The surface that this nanobody covered was a patch of β-strands, bordered by loops and helices, on a BON domain-containing protein from unclassified Planctomycetaceae. All structures and binding outcomes here came from computation, not measurement.

The target sequence: MHQTTWPIERKVSSIPHRGTGPLFSSAEELAEQIKSKIKRVTQGRVRNLDVFLTGTHVVIEGFCSSFHPFQLAQHAAMEATDDLMVDNQIDVGLS

The starting binder: QVQLVESGGGLVQAGGSLRLSCTASGYTEWILRMAWYRQAPGKERELVAAIRRDGTKYYADSVKGRFTISRDNTKNTVSLQMDSLKPEDTAVYYCNAGVYDGWSDDTWYFWGQGTQVTVSS

Co-folded model of the target and the binder:
């Protein structure tokens, strides 16, 4: 496995963790899937992208310079889940 | 690297209060959000509360009105004030930070070792 100095915890094992400590939950897996889909469809145009689930909502954060990547992110998240509301907090602006 | 150290867990009677604290060290300037998650026996880990650098807060429905997340950016500390505790709040509570990496243009997640909160009836 190749490691970098920054950051090294992104990789997620597909093998169930046995023993004590935090497990990668189904919500955390879904958030990673949504984040990956957003990165793909927006071609990386949403910077500082973060996705997490609150139990009832998918929260999307980041910033982009136009509305089109915002709309693509919205659509990708909606396609990924039927059960959760999408809370799209991407900042669309010049900054 | 970001390291997270939790404190403040313990045993408390139902209706009581606890305050959890978590201090981040390392490359803390790139932390986008800090959060508390919890895992009860036999259940999946779930988000309890999250807070962005600008102070925007998110809560799970089950804790709204009872828990308050706060963040001190000068001390790189996130805290969770837990009031009106119920036996259902019994869990290991984990501090979490989402850290932006400019090299990969991706967000990475760091976790503390957890602190036990036990609420007896």
């Amino acid at each position: 496995m190749h490691q970098t100095t920054w950051p090294i915890e992104r990789k997620v094992s597909s093998i169930p963790h046995r023993g004590t400590g935090p497990l990668f939950s189904s919500a955390e897996e879904l958030a990673e899937q949504i984040k990956s889909k957003i990165k793909r469809v927006t071609q990386g145009r949403v910077r500082n992208l973060d996705v997490f689930l609150t139990g009832t909502h998918v929260v999307i954060e980041g910033f982009c310079s136009s509305f089109h990547p915002f709309q693509l992110a919205q659509h990708a998240a909606m396609e990924a889940t039927d059960d959760l509301m999408v809370d799209n907090q991407i900042d669309v602006g010049l900054s | 690297q970001v390291q997270l150290v939790e404190s403040g867990g313990g045993l408390v009677q139902a209706g009581g209060s606890l305050r959890l604290s978590c201090t981040a060290s390392g490359y803390t300037e790139w932390i986008l959000r800090m959060a508390w998650y919890r895992q009860a026996p036999g259940k999946e880990r779930e988000l309890v509360a999250a807070i962005r650098r600008d102070g925007t807060k998110y809560y799970a429905d089950s804790v709204k009105g009872r828990f308050t997340i706060s963040r001190d950016n000068t001390k790189n500390t996130v805290s969770l004030q837990m009031d009106s505790l119920k036996p259902e709040d019994t869990a290991v509570y984990y501090c979490n930070a989402g850290v932006y990496d400019g090299w990969s243009d991706d967000t990475w997640y760091f976790w503390g070792q957890g602190t036990q909160v036990t609420v007896s009836s």

Numbering runs sequentially along each chain, not by an antibody scheme. Substitutions were always in the binder, and each candidate was built on the best design so far, which we'll call the baseline.

We began with Y27F+T107V. In CDR1, Y27 rested on target W6; in CDR3, T107 hydrogen-bonded to target K35 and L49. The pair was predicted to leave the binder on par with the baseline, which stayed. F27 found no steady partner, while V107 kept the backbone bond to K35. Apparently neither hydroxyl was essential.

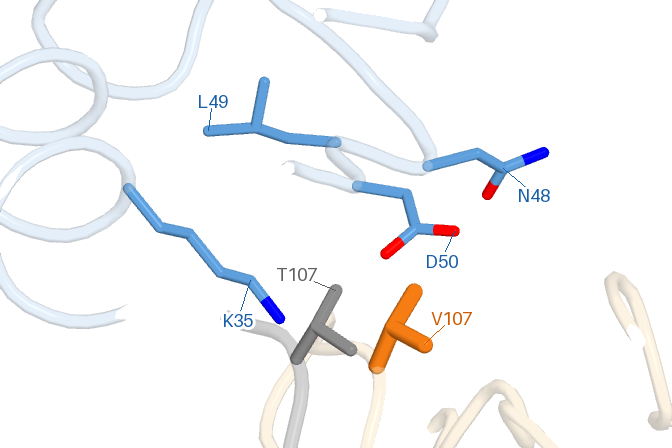
T107V beside target K35, N48, L49 and D50, with the old side chain gray, the new one orange and target residues blue. Only one of the repeated predictions is pictured each time, with dashes for its possible hydrogen bonds; the text counts only contacts that most of the models share.

Next came R33V+R52T. R33 in CDR1 lay against target F52 and formed a salt bridge with D50, while R52 in CDR2 paired with target E61. The prediction: a far poorer binder. No reliable pose emerged, plausibly because short, neutral side chains could not satisfy those acids.

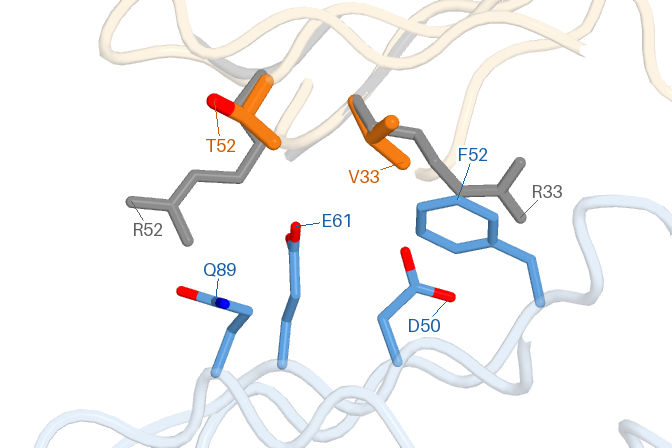
R33V+R52T, overlaid on the earlier pose, near target D50, F52, E61 and Q89.

D101Q+Y109K changed CDR3, where D101 grazed target W6 and Y109 hydrogen-bonded to target D50. This variant was modelled as a stronger binder and became the baseline. Q101's backbone bonded to target N48, and K109 formed salt bridges with E32 and D50, despite the like-charged K35 nearby. As the pose shifted, binder R33 also reached target E61. Better charge matching may explain the gain, though neither substitution was tested alone.

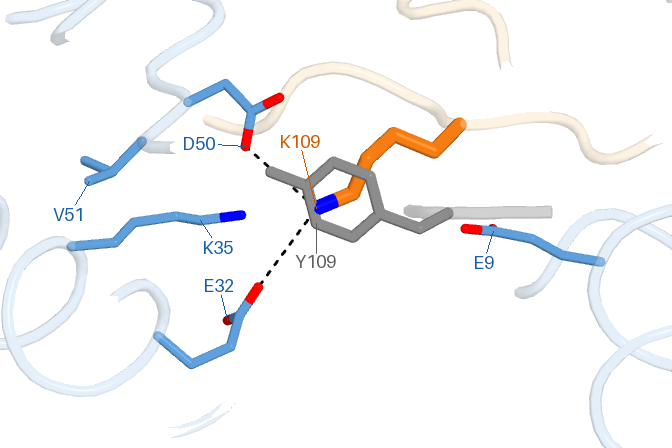
Y109K among target E32, K35 and D50.

In R33I+W108K, the arginine being replaced now bridged target D50 and E61, whereas W108 in CDR3 had no steady partner. The pair was expected to make binding far inferior to the baseline's. The binder could not be placed confidently, perhaps because isoleucine could replace neither salt bridge.

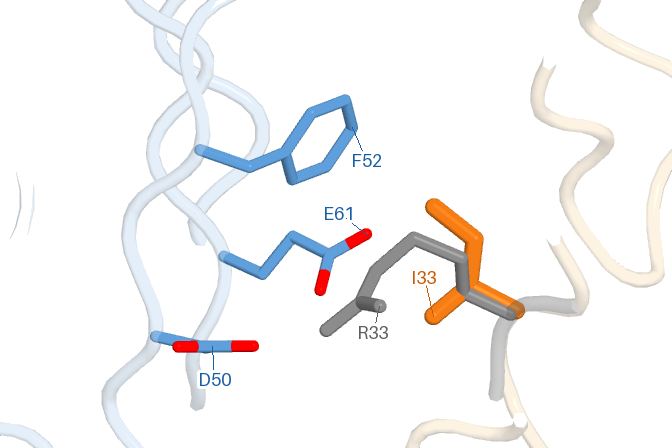
R33I, overlaid on the earlier pose, near target D50, F52 and E61.

R33V+D105Y+W108D changed those two positions along with CDR3's D105, whose backbone bonded to that of target N48 and L49. The forecast: much poorer binding. Again there was no dependable pose. Losing the arginine might have sufficed, so we learned little about the other two.

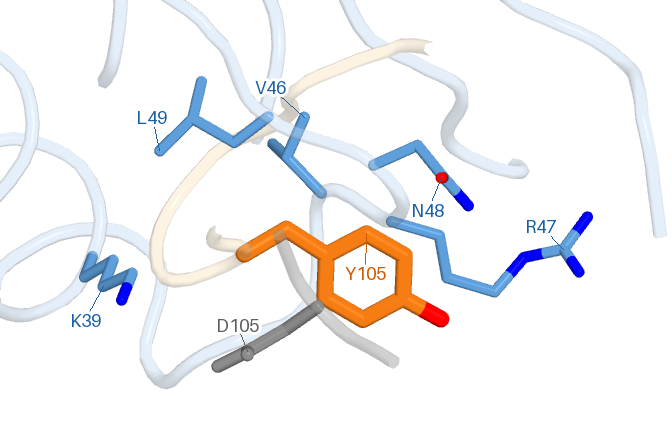
D105Y, overlaid on the earlier pose, near target K39, R47, N48 and L49.

R33F+F110Y put a ring in place of the bridging arginine and added a hydroxyl to F110, a CDR3 residue touching target W6. This variant was a far weaker binder in the model, with no convincing pose. Phenylalanine might have suited target F52, but it offered the flanking acids no charge.

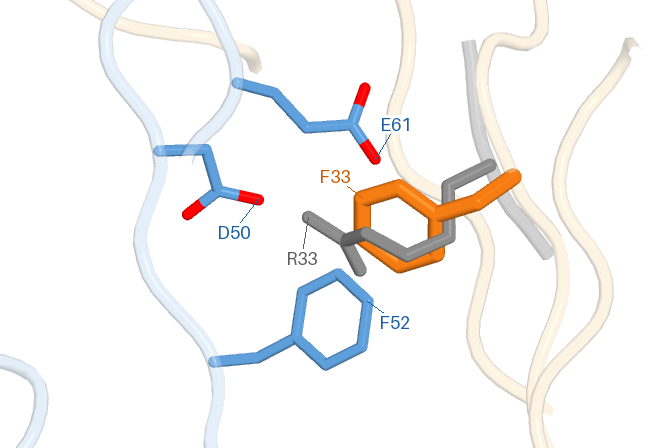
R33F with target D50, F52 and E61.

R33F+Y58A+T107N brought in Y58 of CDR2, which covered target F52, T54 and V59 and hydrogen-bonded to D87. T107 was then bonded to target N48 and L49. Together, the substitutions were predicted to leave the binder far inferior. It docked differently, with F33 on target L94, A58 on W6 and N107 lacking a steady partner, which suggested that the original site had lost its anchors.

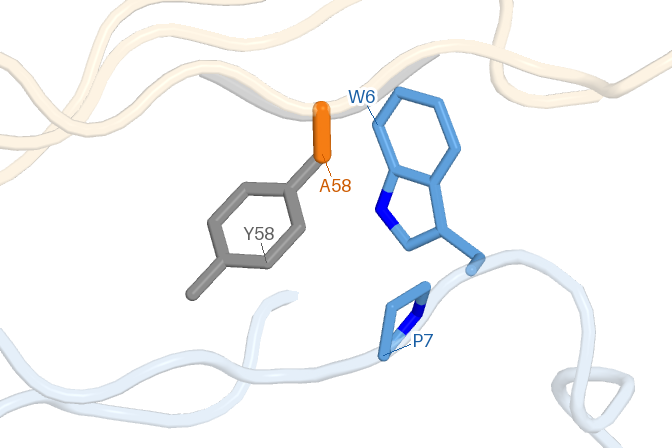
Y58A near target W6 and P7, with the old binder laid onto the new pose.

Y58R+D105L replaced the tyrosine over target F52 and the aspartate whose backbone paired with N48 and L49. The computed outcome: a much poorer binder, with no trustworthy pose. R33 was intact, so it was evidently not enough by itself. Arginine may have fitted the tyrosine's largely nonpolar patch badly.

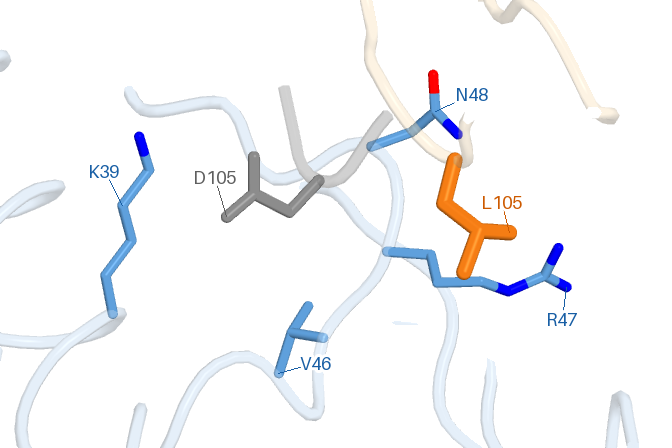
D105L, overlaid on the earlier pose, near target K39, R47 and N48.

R33Y+Y100A altered the bridging arginine and Y100 of CDR3, which lay on target N48 and F63 and hydrogen-bonded to R47. This variant was expected to bind far more weakly. Y33 hydrogen-bonded to target D50, but A100 only brushed N48. A neutral bond was probably a poor exchange for two salt bridges, and alanine covered little surface.

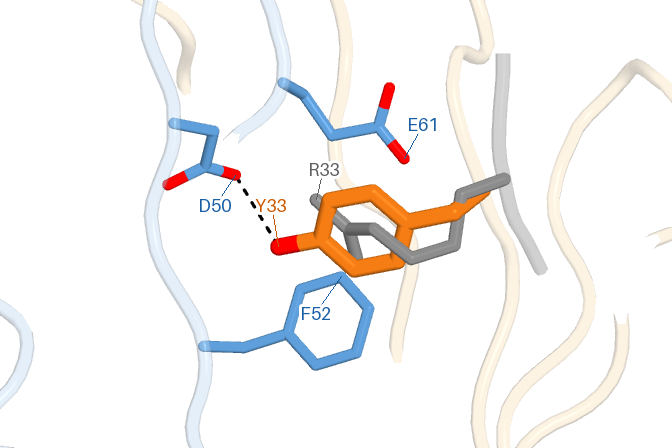
R33Y beside target D50, F52 and E61.

Then came L32M+D54Y+Y58L. L32 in CDR1 touched target F63, D54 in CDR2 had no steady partner, and Y58 covered the patch around target F52. The trio was predicted to make the binder far inferior, and its pose was uncertain. Leucine lacked the tyrosine's flat ring and hydroxyl, one possible cause among the three changes.

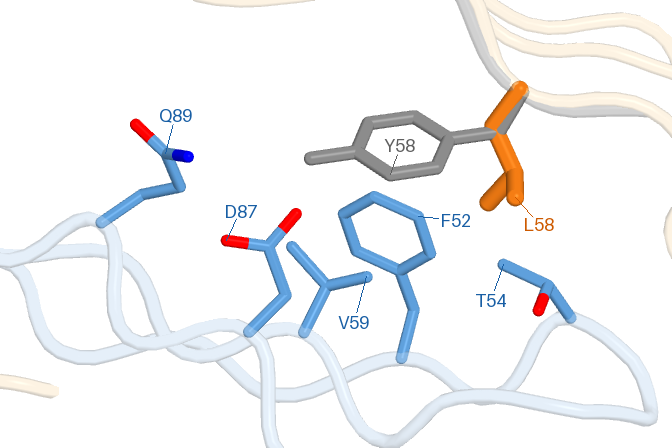
Y58L, overlaid on the earlier pose, near target F52, T54, V59 and D87.

G98R+S104G+T107P lay entirely in CDR3. G98 had no steady contact, S104 skimmed target R47 and N48, and T107 bonded to N48 and L49. The prediction: a better binder, and our new baseline. R98 formed a salt bridge with target D50 as binder K109 lost its own. G104 bonded backbone to backbone with target N48, and P107 nestled against N48 and D50. Glycine's freedom and proline's rigidity may have helped shape the loop, but the credit could not be divided.

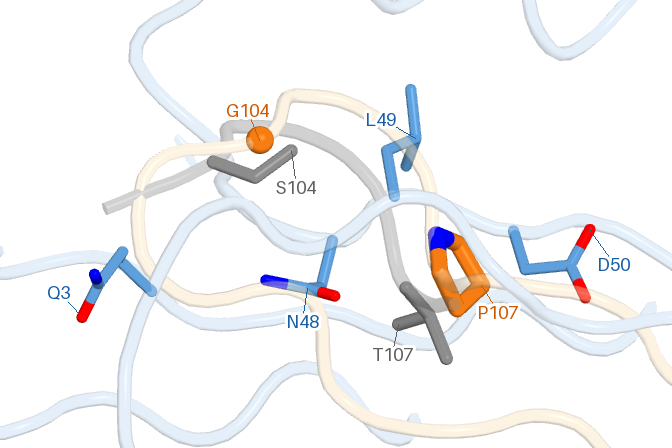
S104G+T107P beside target N48, L49 and D50.

Y58F+Y100V took away the hydroxyl that bonded to target D87 and the ring that lay on N48 and F63. This variant was computed to be a far weaker binder. F58 still touched target F52 and V59 but lost D87, and V100 reached only N48. Binder L32 also slipped off target F63. Either tyrosine, or both, could account for the drop.

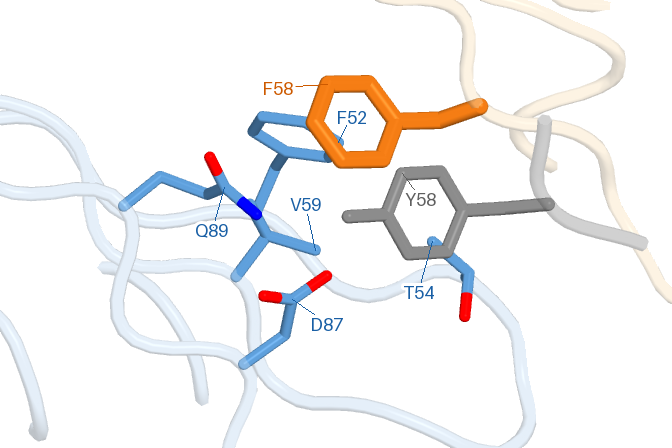
Y58F with target F52, T54, V59, D87 and Q89.

With W103D+D105G we returned to CDR3, where W103 leaned on target R47 and D105's backbone paired with N48 and L49. The pair was predicted to make the binder superior, and it became the baseline. Yet D103 had no steady partner and G105 scarcely met N48, although binder D106 now packed against target K35. The contacts did not really explain this gain.

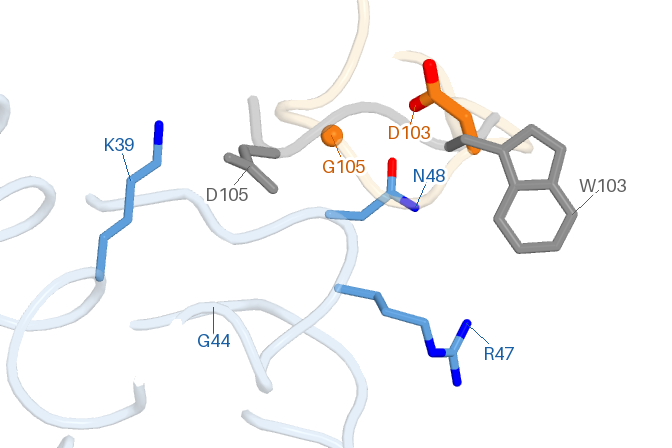
W103D+D105G near target K39, R47 and N48.

Y58G+R98T replaced the tyrosine over target F52 and the arginine paired with D50. The modelled result: a far poorer binder. It took a different pose, with G58 glancing off target residues such as F63, and T98 hardly touching Q89. Removing both a broad ring and a salt bridge presumably cost it its footing.

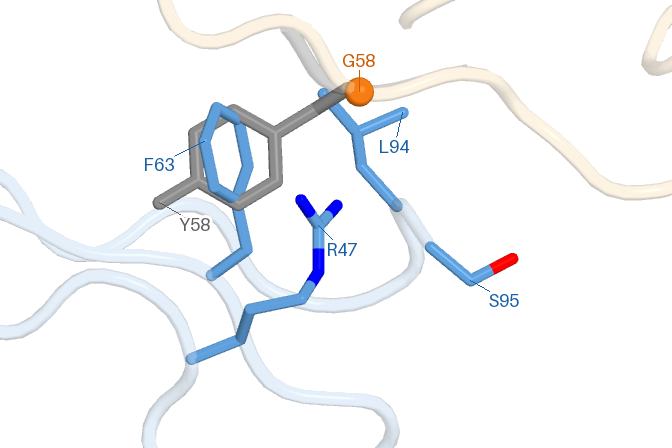
Y58G near target R47, F63, L94 and S95, with the old binder laid onto the new pose.

In R52A+W108D, the arginine had been pairing with target E61 and hydrogen-bonding to Q89, while the tryptophan had no steady contact. This variant was expected to be much weaker than the baseline. A52 only grazed target E61, and D108 found no partner. The lost salt bridge was the likelier cause, though W108 might have supported its own loop.

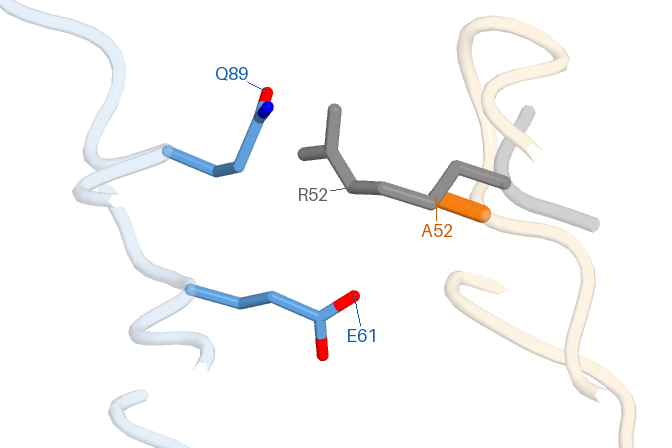
R52A beside target E61 and Q89.

R33S+Y100R+G104E changed the arginine between target D50 and E61, the tyrosine on N48 and F63, and the glycine bonded to N48. These were predicted to leave the binder far inferior. S33 barely reached target E61, while R100 and E104 made only glancing contact around N48. The loss probably reflected several interactions disappearing at once.

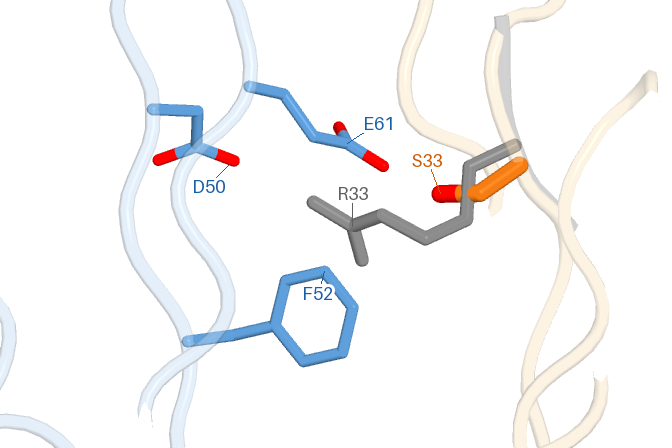
R33S with target D50, F52 and E61.

The best design overall therefore carried G98R+D101Q+W103D+S104G+D105G+T107P+Y109K, all in CDR3. It was predicted to bind far better than the starting nanobody, with a confidently modelled interface.

Its sequence: QVQLVESGGGLVQAGGSLRLSCTASGYTEWILRMAWYRQAPGKERELVAAIRRDGTKYYADSVKGRFTISRDNTKNTVSLQMDSLKPEDTAVYYCNARVYQGDGGDPWKFWGQGTQVTVSS

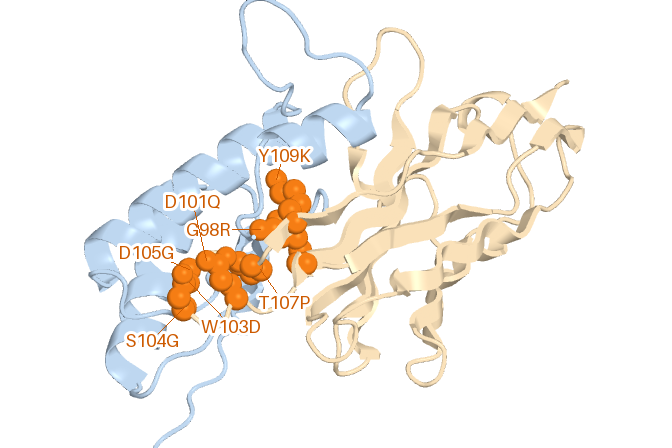
The whole final complex, with the target pale blue, the binder pale orange and the side chains that differ from the start as orange spheres.

So what did this target want? The predictions favored positive charge facing its acidic strand residues: binder R33 between target D50 and E61, R52 at E61, and R98 at D50. They favored tyrosine at binder position 58, covering target F52, T54 and V59 and bonding to D87, and at 100, over N48 and F63. Along target N48, they favored a CDR3 offering backbone bonds from Q101 and G104, with proline at 107.

At the edges, binder D106 met target K35 and K39, while framework E44, R45 and L47 met target S26, E28 and F52, respectively. None of those four binder residues was varied.

The predictions argued against replacing binder R33, R52, Y58 or Y100, even with similar side chains, and more tentatively against bulk at 105 or charge at 108. Because substitutions always came in groups, these preferences remain inferences from recurring patterns.